Designing an antibody Fv against a thioredoxin family protein

The target is a thioredoxin family protein from Candidatus Methanofastidiosa: MEFYGAECPTCKEMEKHLLKLKEVEGIEVTQFEVWHNSINQSIMMKYAKSRCMGVPFLFNKKNETFLCGLHDYESVKNWAKGVKE

The starting Fv, numbered sequentially along each chain, is: VH: QVQLPESGPRLVKPSETLSLTCSVSGESVSRFLTVWTWIRQHPGKGLEWIGNIMGPENTAYSPSLKTRLTISIDTSKNQFYLRLNSATAADTAVYYCARSRNDKKHYGYGMGALDVWGQGTTVTVSS VL: DIVMTQSPLSLPVTPGEPASISCRSSQSLSKKIKNIQRDWYLQKPGQSPQLLIYLVSNRFSGVPDRFSGSGSGTYFTLKISRVEAEDVGVYYCMQVVQVPITFGQGTKVEIK

Here is the predicted structure of the unmutated complex.
């Protein structure tokens, strides 16, 4: 899952990583816009507690791993594939 | 305009609890993706981050203060608080409350830039 | 903890001259984050700090264009193209990539 703001500059950079992830690795991340969608805000707050105070926020419900803020493509790929650092 | 006046006792005795209030005006303390922050500045020194709160339960604390530190929100009063137990002379500082917004249309921050600051309040810990 | 080291710590300037302040982090964050969130603050005499630059190079609203930020990896710079008398005070860099959030020691800019 990704939680993001439509106008967020760091989220726009993360989008480039998510597009590359889909094209190169075939992994698709479900995206939740939270700047204009109150339902998605409530969803984000459930998972962000003690983990993250902003966007972009990547969270894997299966193993509870996360990335808070903008990370490079290799970090996003490792997170998506379940590789622990 | 958003304003963040700090208030609380100016003199605290050693071993007592240092308690400060930040009164938020111009927006809700519950605003989505808005992080409320305490910063302090020791006499003649630089800035030190104390901790953050976003919503009533999402906190991050400085590891050096964590065992003595509580930051909380009261939505009905539109305030957030600093509580630092077992005060010592080393806690003497000017204390600031500050805000970052991670929902702003143009500029999203993670635990980011502090765009509004209070005027600061001086707390002296002395017997 | 990421230590933020500013240089110089004291910077006497002549009005109209350029000024440059550097900030170095003790750890490279480029392994995980290439665009490290670095902010610059100015604390004018007797005032609270105010935001100048966020996300390395973005000027905050109302900040004059004589202020610019740049950098990558562990090394970041704030530049003032032509110093004015109102630019005096203490400048702080800040990182918000990891807890604890840390500031540089401050650079005192003053008129010669």
């Amino acid at each position: 899952m990704e939680f993001y703001g439509a106008e967020c500059p760091t989220c726009k950079e993360m989008e480039k990583h998510l597009l590359k992830l889909k094209e190169v690795e075939g992994i698709e991340v479900t995206q939740f816009e939270v700047w204009h969608n109150s339902i998605n805000q409530s969803i984000m707050m459930k998972y962000a507690k003690s983990r993250c105070m902003g966007v972009p926020f990547l969270f894997n419900k299966k193993n509870e791993t996360f990335l808070c803020g903008l990370h490079d493509y290799e970090s996003v790929k490792n997170w998506a594939k379940g590789v622990k650092e | 305009q958003v304003q963040l006046p700090e208030s609380g006792p100016r003199l605290v005795k050693p071993s007592e609890t240092l308690s400060l209030t930040c009164s938020v005006s111009g927006e809700s303390v519950s605003r989505f993706l808005t992080v409320w922050t305490w910063i302090r500045q020791h006499p003649g020194k630089g800035l030190e981050w104390i901790g953050n709160i976003m919503g009533p339960e999402n906190t991050a604390y400085s590891p050096s203060l964590k065992t003595r530190l509580t930051i909380s929100i009261d939505t009905s009063k539109n305030q957030f608080y600093l509580r630092l137990n077992s005060a010592t002379a080393a806690d003497t500082a000017v204390y600031y409350c500050a805000r970052s917004r991670n929902d702003k249309k143009h500029y999203g921050y993670g635990m980011g830039a502090l765009d509004v600051w209070g005027q600061g309040t001086t707390v002296t810990v002395s017997s | 903890d990421i230590v933020m080291t500013q240089s110089p710590l004291s910077l006497p300037v002549t009005p109209g001259e350029p000024a440059s302040i550097s900030c170095r982090s003790s750890q490279s964050l480029s392994k995980k984050i290439k665009n490290i969130q670095r902010d610059w603050y100015l604390q004018k005499p007797g005032q609270s700090p105010q935001l100048l630059i966020y996300l390395v190079s973005n000027r905050f609203s109302g900040v004059p264009d004589r202020f610019s930020g740049s950098g990558s990896g562990t090394y970041f710079t704030l530049k003032i193209s032509r110093v004015e008398a109102e630019d005096v005070g203490v400048y702080y860099c800040m990182q918000v990539v990891q807890v604890p959030i840390t500031f540089g020691q401050g650079t005192k800019v003053e008129i010669k």

All structures and changes in binding described here are computer predictions, not measurements.

Problem: What happens on changing heavy-chain L to Y at position 33, in CDR-H1?

Solution: The substitution is predicted to be damaging and is dropped. L33 rests against target M44, whereas the mutant cannot be placed reliably on the target. The larger aromatic ring may not fit this spot.

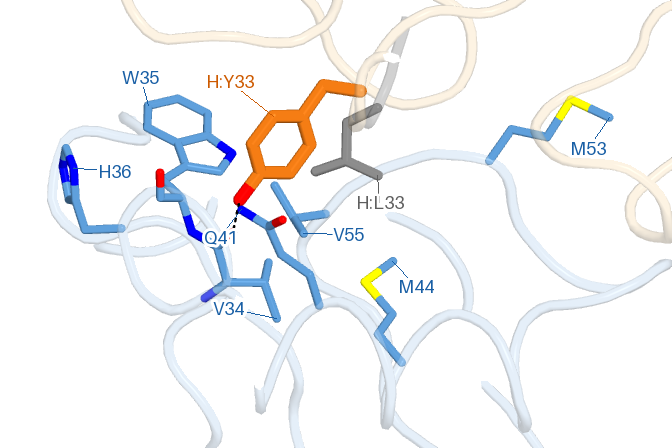
Heavy-chain L to Y at position 33 near target M44 and V55, with the old side chain gray, the new one orange and target residues blue. Only one of the repeated predictions is pictured each time, with dashes for its possible hydrogen bonds; only those that persist from model to model count as bonds in the text.

Problem: What about heavy-chain E to I at position 57 (CDR-H2) with K to R at position 104 (CDR-H3)?

Solution: This pair is predicted to be damaging, so the parent sequence stands. E57 forms a salt bridge with target K49, and K104 grazes target W35. With no dependable model of the mutant complex, neither substitution can be singled out.

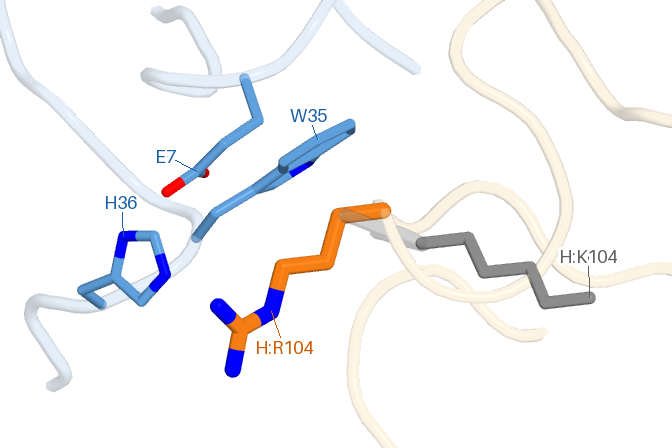
Heavy-chain K to R at position 104, with target E7, W35 and H36.

Problem: How does heavy-chain G to R at position 110, in CDR-H3, fare?

Solution: It is predicted to be tolerated, without benefit, and is not kept. G110 only brushes target M53, G54 and V55, while R110 packs against target C68 and makes a backbone hydrogen bond with G54. Loss of the salt bridge from heavy-chain E57 to target K49 may offset these gains.

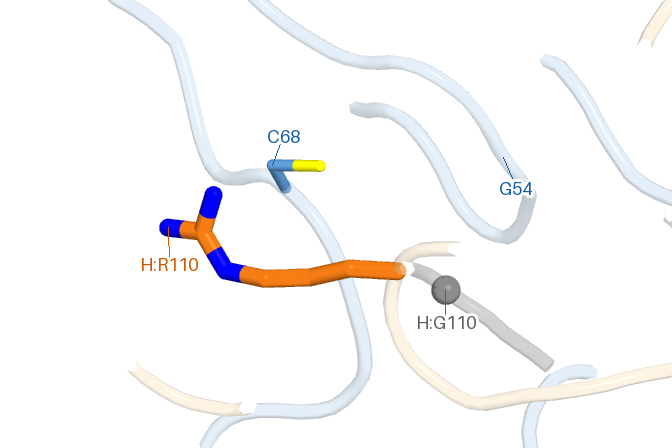
Heavy-chain G to R at position 110, with target G54 and C68.

Problem: What follows from heavy-chain I to V at position 53, in CDR-H2?

Solution: Predicted binding hardly changes, and the parent sequence stays. I53 has only a glancing contact with target M53 and valine has no lasting one, so there is probably little to lose.

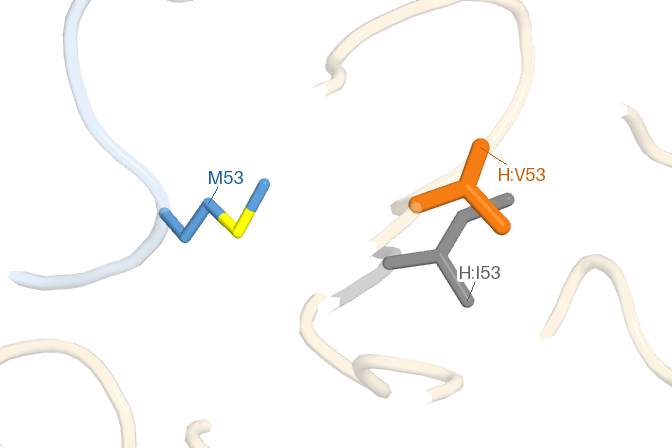
Heavy-chain I to V at position 53, beside target M53.

Problem: What does heavy-chain N to Q at position 102, in CDR-H3, do?

Solution: It is predicted to be advantageous, and this mutant becomes the parent sequence. N102 hydrogen-bonds to target W35 and the M53 backbone. Q102 instead bonds to the target V55 backbone and packs against G54 and V55, which heavy-chain L33 now reaches too. The extra methylene plausibly carries the amide to a better-placed partner.

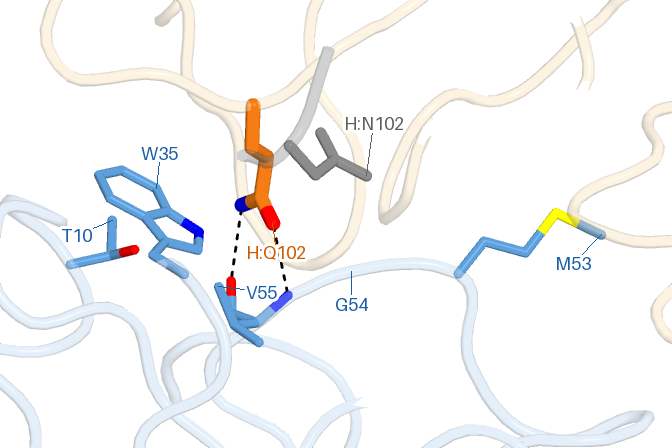
Heavy-chain N to Q at position 102, with target W35, M53, G54 and V55.

Problem: What if heavy-chain N to D at position 58 (CDR-H2) and K to M at position 104 join light-chain K to N at position 32 (CDR-L1)?

Solution: The combination is predicted to be severely damaging and is discarded. Heavy-chain N58 hydrogen-bonds to the backbone of target A48, S50 and C52, K104 is peripheral, and light-chain K32 forms a salt bridge with target E85. The mutant has no credible binding position. Aspartate cannot donate hydrogen bonds as asparagine does, which is one possible cause.

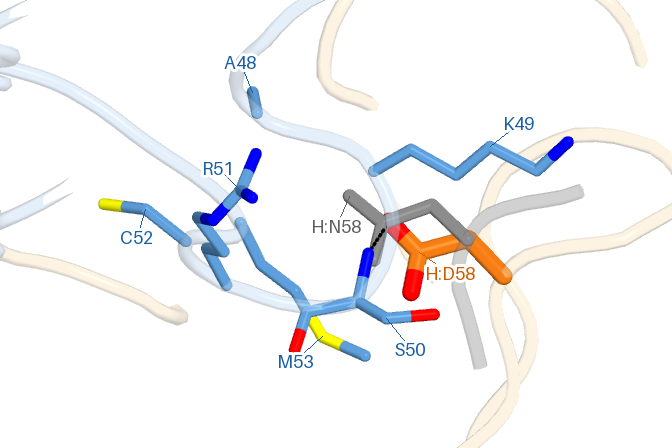
Heavy-chain N to D at position 58, with target A48 through M53.

Problem: How do heavy-chain N to V at position 52 and I to F at position 53 act together in CDR-H2?

Solution: They are predicted to be highly damaging, and neither is retained. N52 packs against target M53, which heavy-chain I53 just skims. No reliable complex emerges, so the cause could be the lost amide, the added bulk or both.

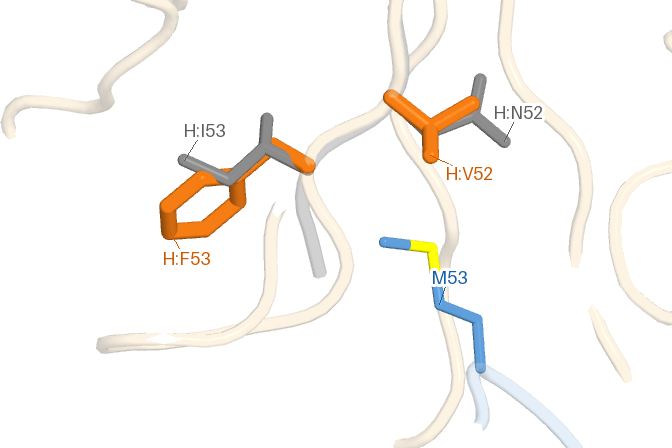
Heavy-chain N to V at position 52 and I to F at position 53, laid onto the parent's pose beside target M53.

Problem: What comes of heavy-chain N to V at position 58 with Q to M at position 102?

Solution: The prediction is strongly damaging, leaving the parent sequence in place. Both original amides bond to the target backbone, N58 at A48, S50 and C52, and Q102 at V55. Nonpolar side chains cannot replace those bonds, which may be why the mutant finds no clear binding position.

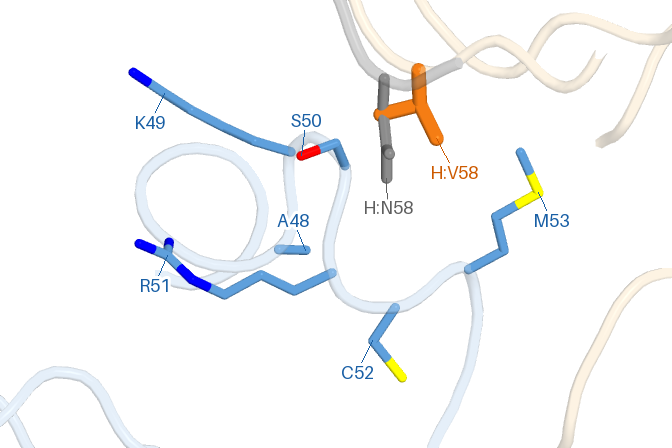
Heavy-chain N to V at position 58, with target A48, S50 and C52.

Problem: What is the effect of heavy-chain E to N at position 57 plus Y to S at position 107 (CDR-H3)?

Solution: The pair is predicted to be tolerated but is not adopted. N57 still lies against target K49, without the salt bridge. Y107 packs on target P9 and T10, whereas serine only grazes C8 and P9. Neither the charge nor the ring appears essential.

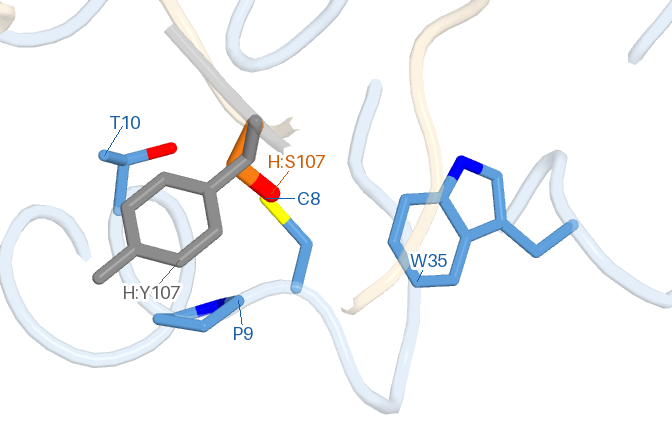
Heavy-chain Y to S at position 107, with target C8, P9 and T10.

Problem: And heavy-chain F to L at position 32 (CDR-H1) with Y to K at position 107?

Solution: Modelled binding is about level, so the parent sequence remains. L32 keeps the packing of F32 on target Q41 and M45 but loses V34 and M44. K107 leaves target P9 and T10 for faint contact with E7 and W35. The antibody shifts, and heavy-chain L33 moves from target G54 and V55 to V34 and Q41, perhaps compensating.

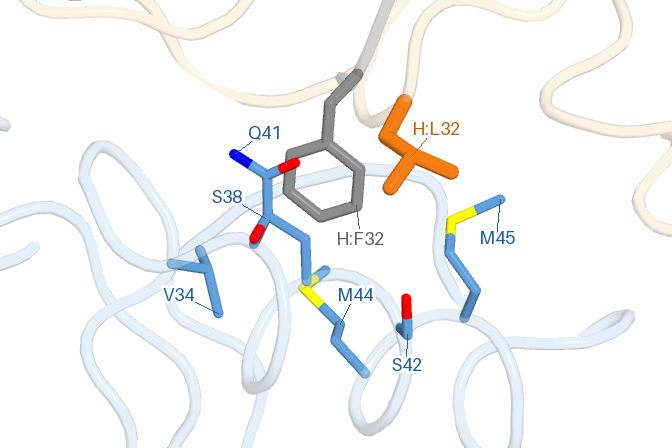
Heavy-chain F to L at position 32, with target V34, Q41, M44 and M45.

Problem: What results from heavy-chain Y to H at position 109 (CDR-H3) and light-chain K to L at position 32?

Solution: This mutant is predicted to be tolerated and is not carried forward. Heavy-chain position 109 trades target L70 for G69, while light-chain position 32 trades its salt bridge with target E85 for a backbone hydrogen bond to H71. Light-chain K34 and N35 pick up target L70, so the exchanges may balance.

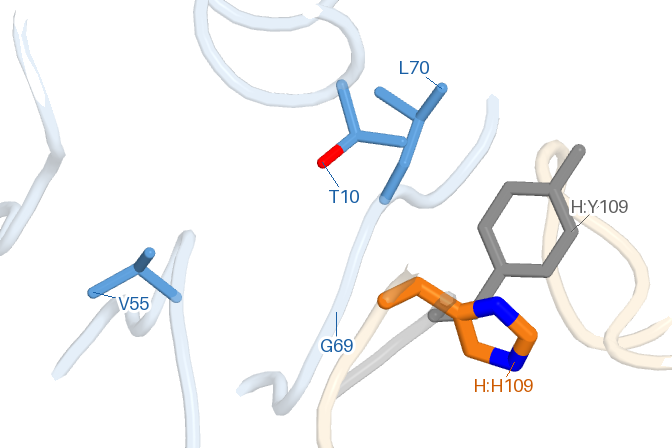
Heavy-chain Y to H at position 109, with target G69 and L70.

Problem: How does a mutant with heavy-chain F to Y at position 32, N to R at position 58 and Y to K at position 109 behave?

Solution: It is predicted to be very damaging and is set aside. The substitutions disturb the ring lying on target V34, Q41, M44 and M45, the amide bonded to the target backbone, and the packing on target L70. No trustworthy complex is found, though the other mutants at heavy-chain position 58 make arginine a suspect.

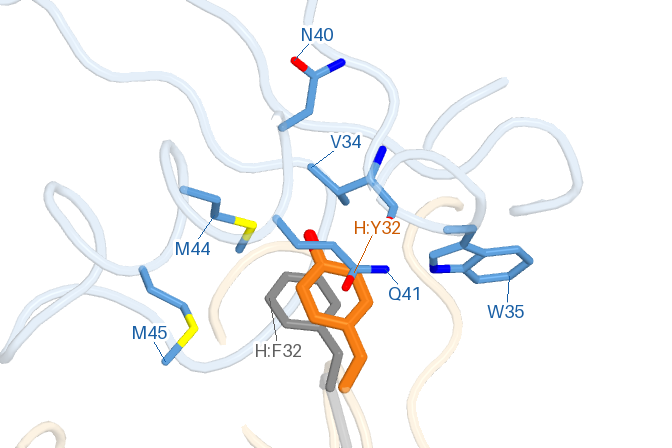
Heavy-chain F to Y at position 32, laid onto the parent's pose near target V34, Q41, M44 and M45.

Problem: What about heavy-chain T to I at position 59 (CDR-H2) and M to F at position 111 (CDR-H3), with light-chain P to L at position 100 (CDR-L3)?

Solution: Together they are predicted to be advantageous, and all enter the parent sequence. Heavy-chain F111 packs against target M53, which methionine scarcely reaches, and light-chain V99 gains target C52 and M53. Heavy-chain position 59 still just brushes target S50 and M53, and light-chain position 100 still has no stable contact. Fuller nonpolar burial of target M53 is a likely explanation, although no substitution is tested alone.

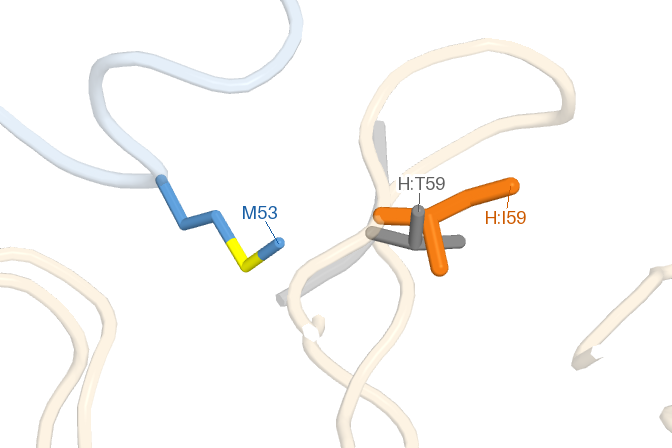
Heavy-chain T to I at position 59, beside target M53.

Problem: What happens with heavy-chain Y to W at position 107?

Solution: Tryptophan is predicted to be tolerated, with no gain, so tyrosine stays. Either ring rests on target P9, and the larger one finds no further partner.

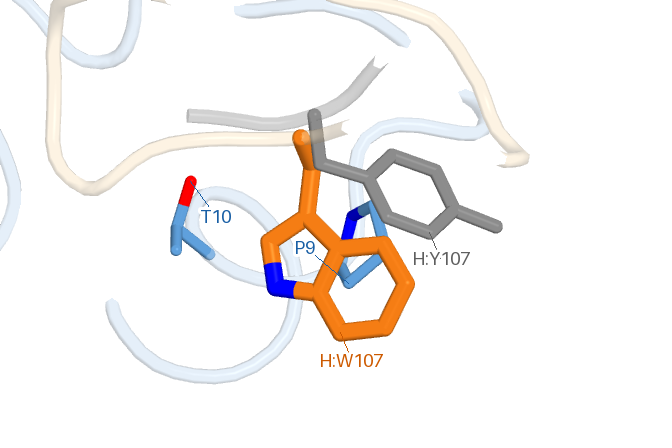
Heavy-chain Y to W at position 107, with target P9 and T10.

Problem: How do heavy-chain Y to T at position 109 and light-chain Q to E at position 98 (CDR-L3) fare?

Solution: The pair is predicted to be advantageous and joins the parent sequence. Heavy-chain Y109 packs on target T10, whereas T109 hydrogen-bonds to the target L70 backbone, and neighbouring G110 gains a backbone bond with target V55. Light-chain E98 keeps target F66 and adds C68. Closer backbone pairing may outweigh the loss of the salt bridge between heavy-chain E57 and target K49, but the credit cannot be divided between the substitutions.

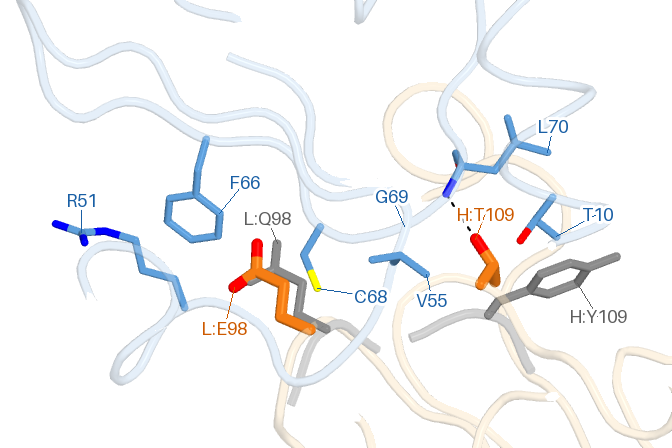
Heavy-chain Y to T at position 109 and light-chain Q to E at position 98, with target T10, V55, F66, C68 and L70.

Problem: What follows from heavy-chain D to Y at position 103 (CDR-H3) and F to G at position 111, with light-chain S to N at position 30 (CDR-L1)?

Solution: This set is predicted to be severely damaging and is rejected. Glycine removes the ring that packs on target M53, and heavy-chain G110 loses its bond with target V55. Heavy-chain position 103 only grazes target W35 either way, and light-chain position 30 stays unengaged, so the missing ring is the likeliest cause.

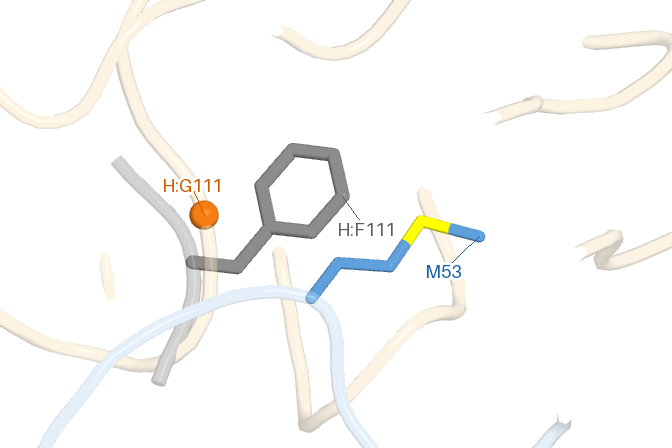
Heavy-chain F to G at position 111, beside target M53.

Problem: What do heavy-chain L to I at position 33, I to R at position 53 and E to S at position 57 do?

Solution: They are predicted to be tolerated, and the parent sequence is unchanged. I33 lets go of target M44 but holds G54 and V55, suggesting that a similar aliphatic side chain suffices. R53 and S57, like their predecessors, only skim target M53 and K49, respectively.

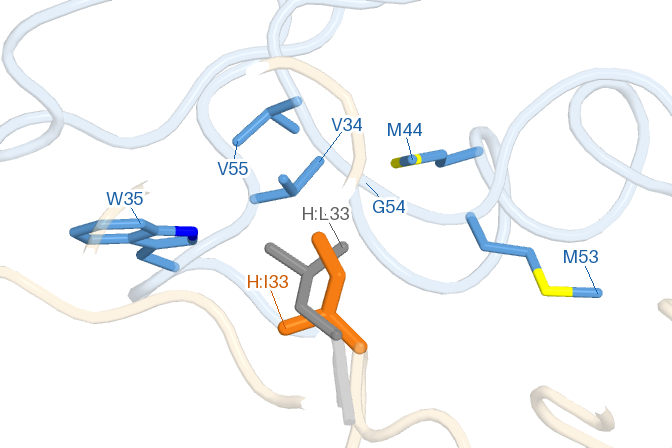
Heavy-chain L to I at position 33, with target M44, G54 and V55.

Problem: What comes of heavy-chain N to K at position 58 and T to I at position 109, with light-chain L to T at position 55 (CDR-L2)?

Solution: The mutant is predicted to be highly damaging and is not kept. Heavy-chain K58 loses the bonds to the target S50 and C52 backbone, and I109, lacking a hydroxyl, loses the bond to target L70. Heavy-chain G110 also releases target V55. Light-chain position 55 gives up only a faint touch on target T10, so the lost hydrogen bonds probably matter more.

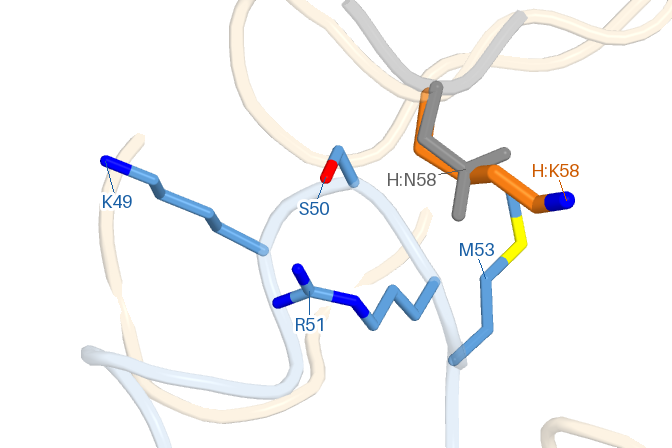
Heavy-chain N to K at position 58, with the parent laid onto the mutant's pose near target K49, S50 and M53.

The best design carries heavy-chain T to I at position 59, N to Q at position 102, Y to T at position 109 and M to F at position 111, plus light-chain Q to E at position 98 and P to L at position 100. It has a confidently modelled interface and is predicted to bind far better than the start: VH: QVQLPESGPRLVKPSETLSLTCSVSGESVSRFLTVWTWIRQHPGKGLEWIGNIMGPENIAYSPSLKTRLTISIDTSKNQFYLRLNSATAADTAVYYCARSRQDKKHYGTGFGALDVWGQGTTVTVSS VL: DIVMTQSPLSLPVTPGEPASISCRSSQSLSKKIKNIQRDWYLQKPGQSPQLLIYLVSNRFSGVPDRFSGSGSGTYFTLKISRVEAEDVGVYYCMQVVEVLITFGQGTKVEIK

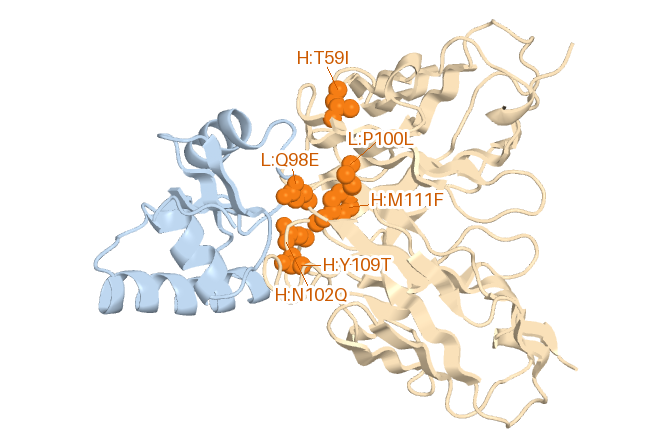
The final complex, with the target pale blue, the antibody pale orange and side chains that differ from the start as orange spheres.

The predictions favor a binder that surrounds target M53 and hydrogen-bonds to the target's exposed backbone. Heavy-chain V35, N52, M54, N58 and F111 and light-chain V99 enclose that methionine, with a large nonpolar side chain preferred at heavy-chain position 111. The bonds to the backbone come from heavy-chain residues: the amides of N58 and Q102, the small polar T109 and the main chain of G110. Hydrophobic heavy-chain F32 and L33 cover the patch around target M44, while light-chain E98 lies against target F66 and C68.

Heavy-chain position 107 accepts varied side chains, and the salt bridge from heavy-chain position 57 appears dispensable. On the same chain, the predictions argue against tyrosine at position 33, glycine at position 111, valine at position 52 paired with phenylalanine at position 53, and replacing N58. Only the first of these warnings rests on a single substitution; the rest are inferred from combined mutants.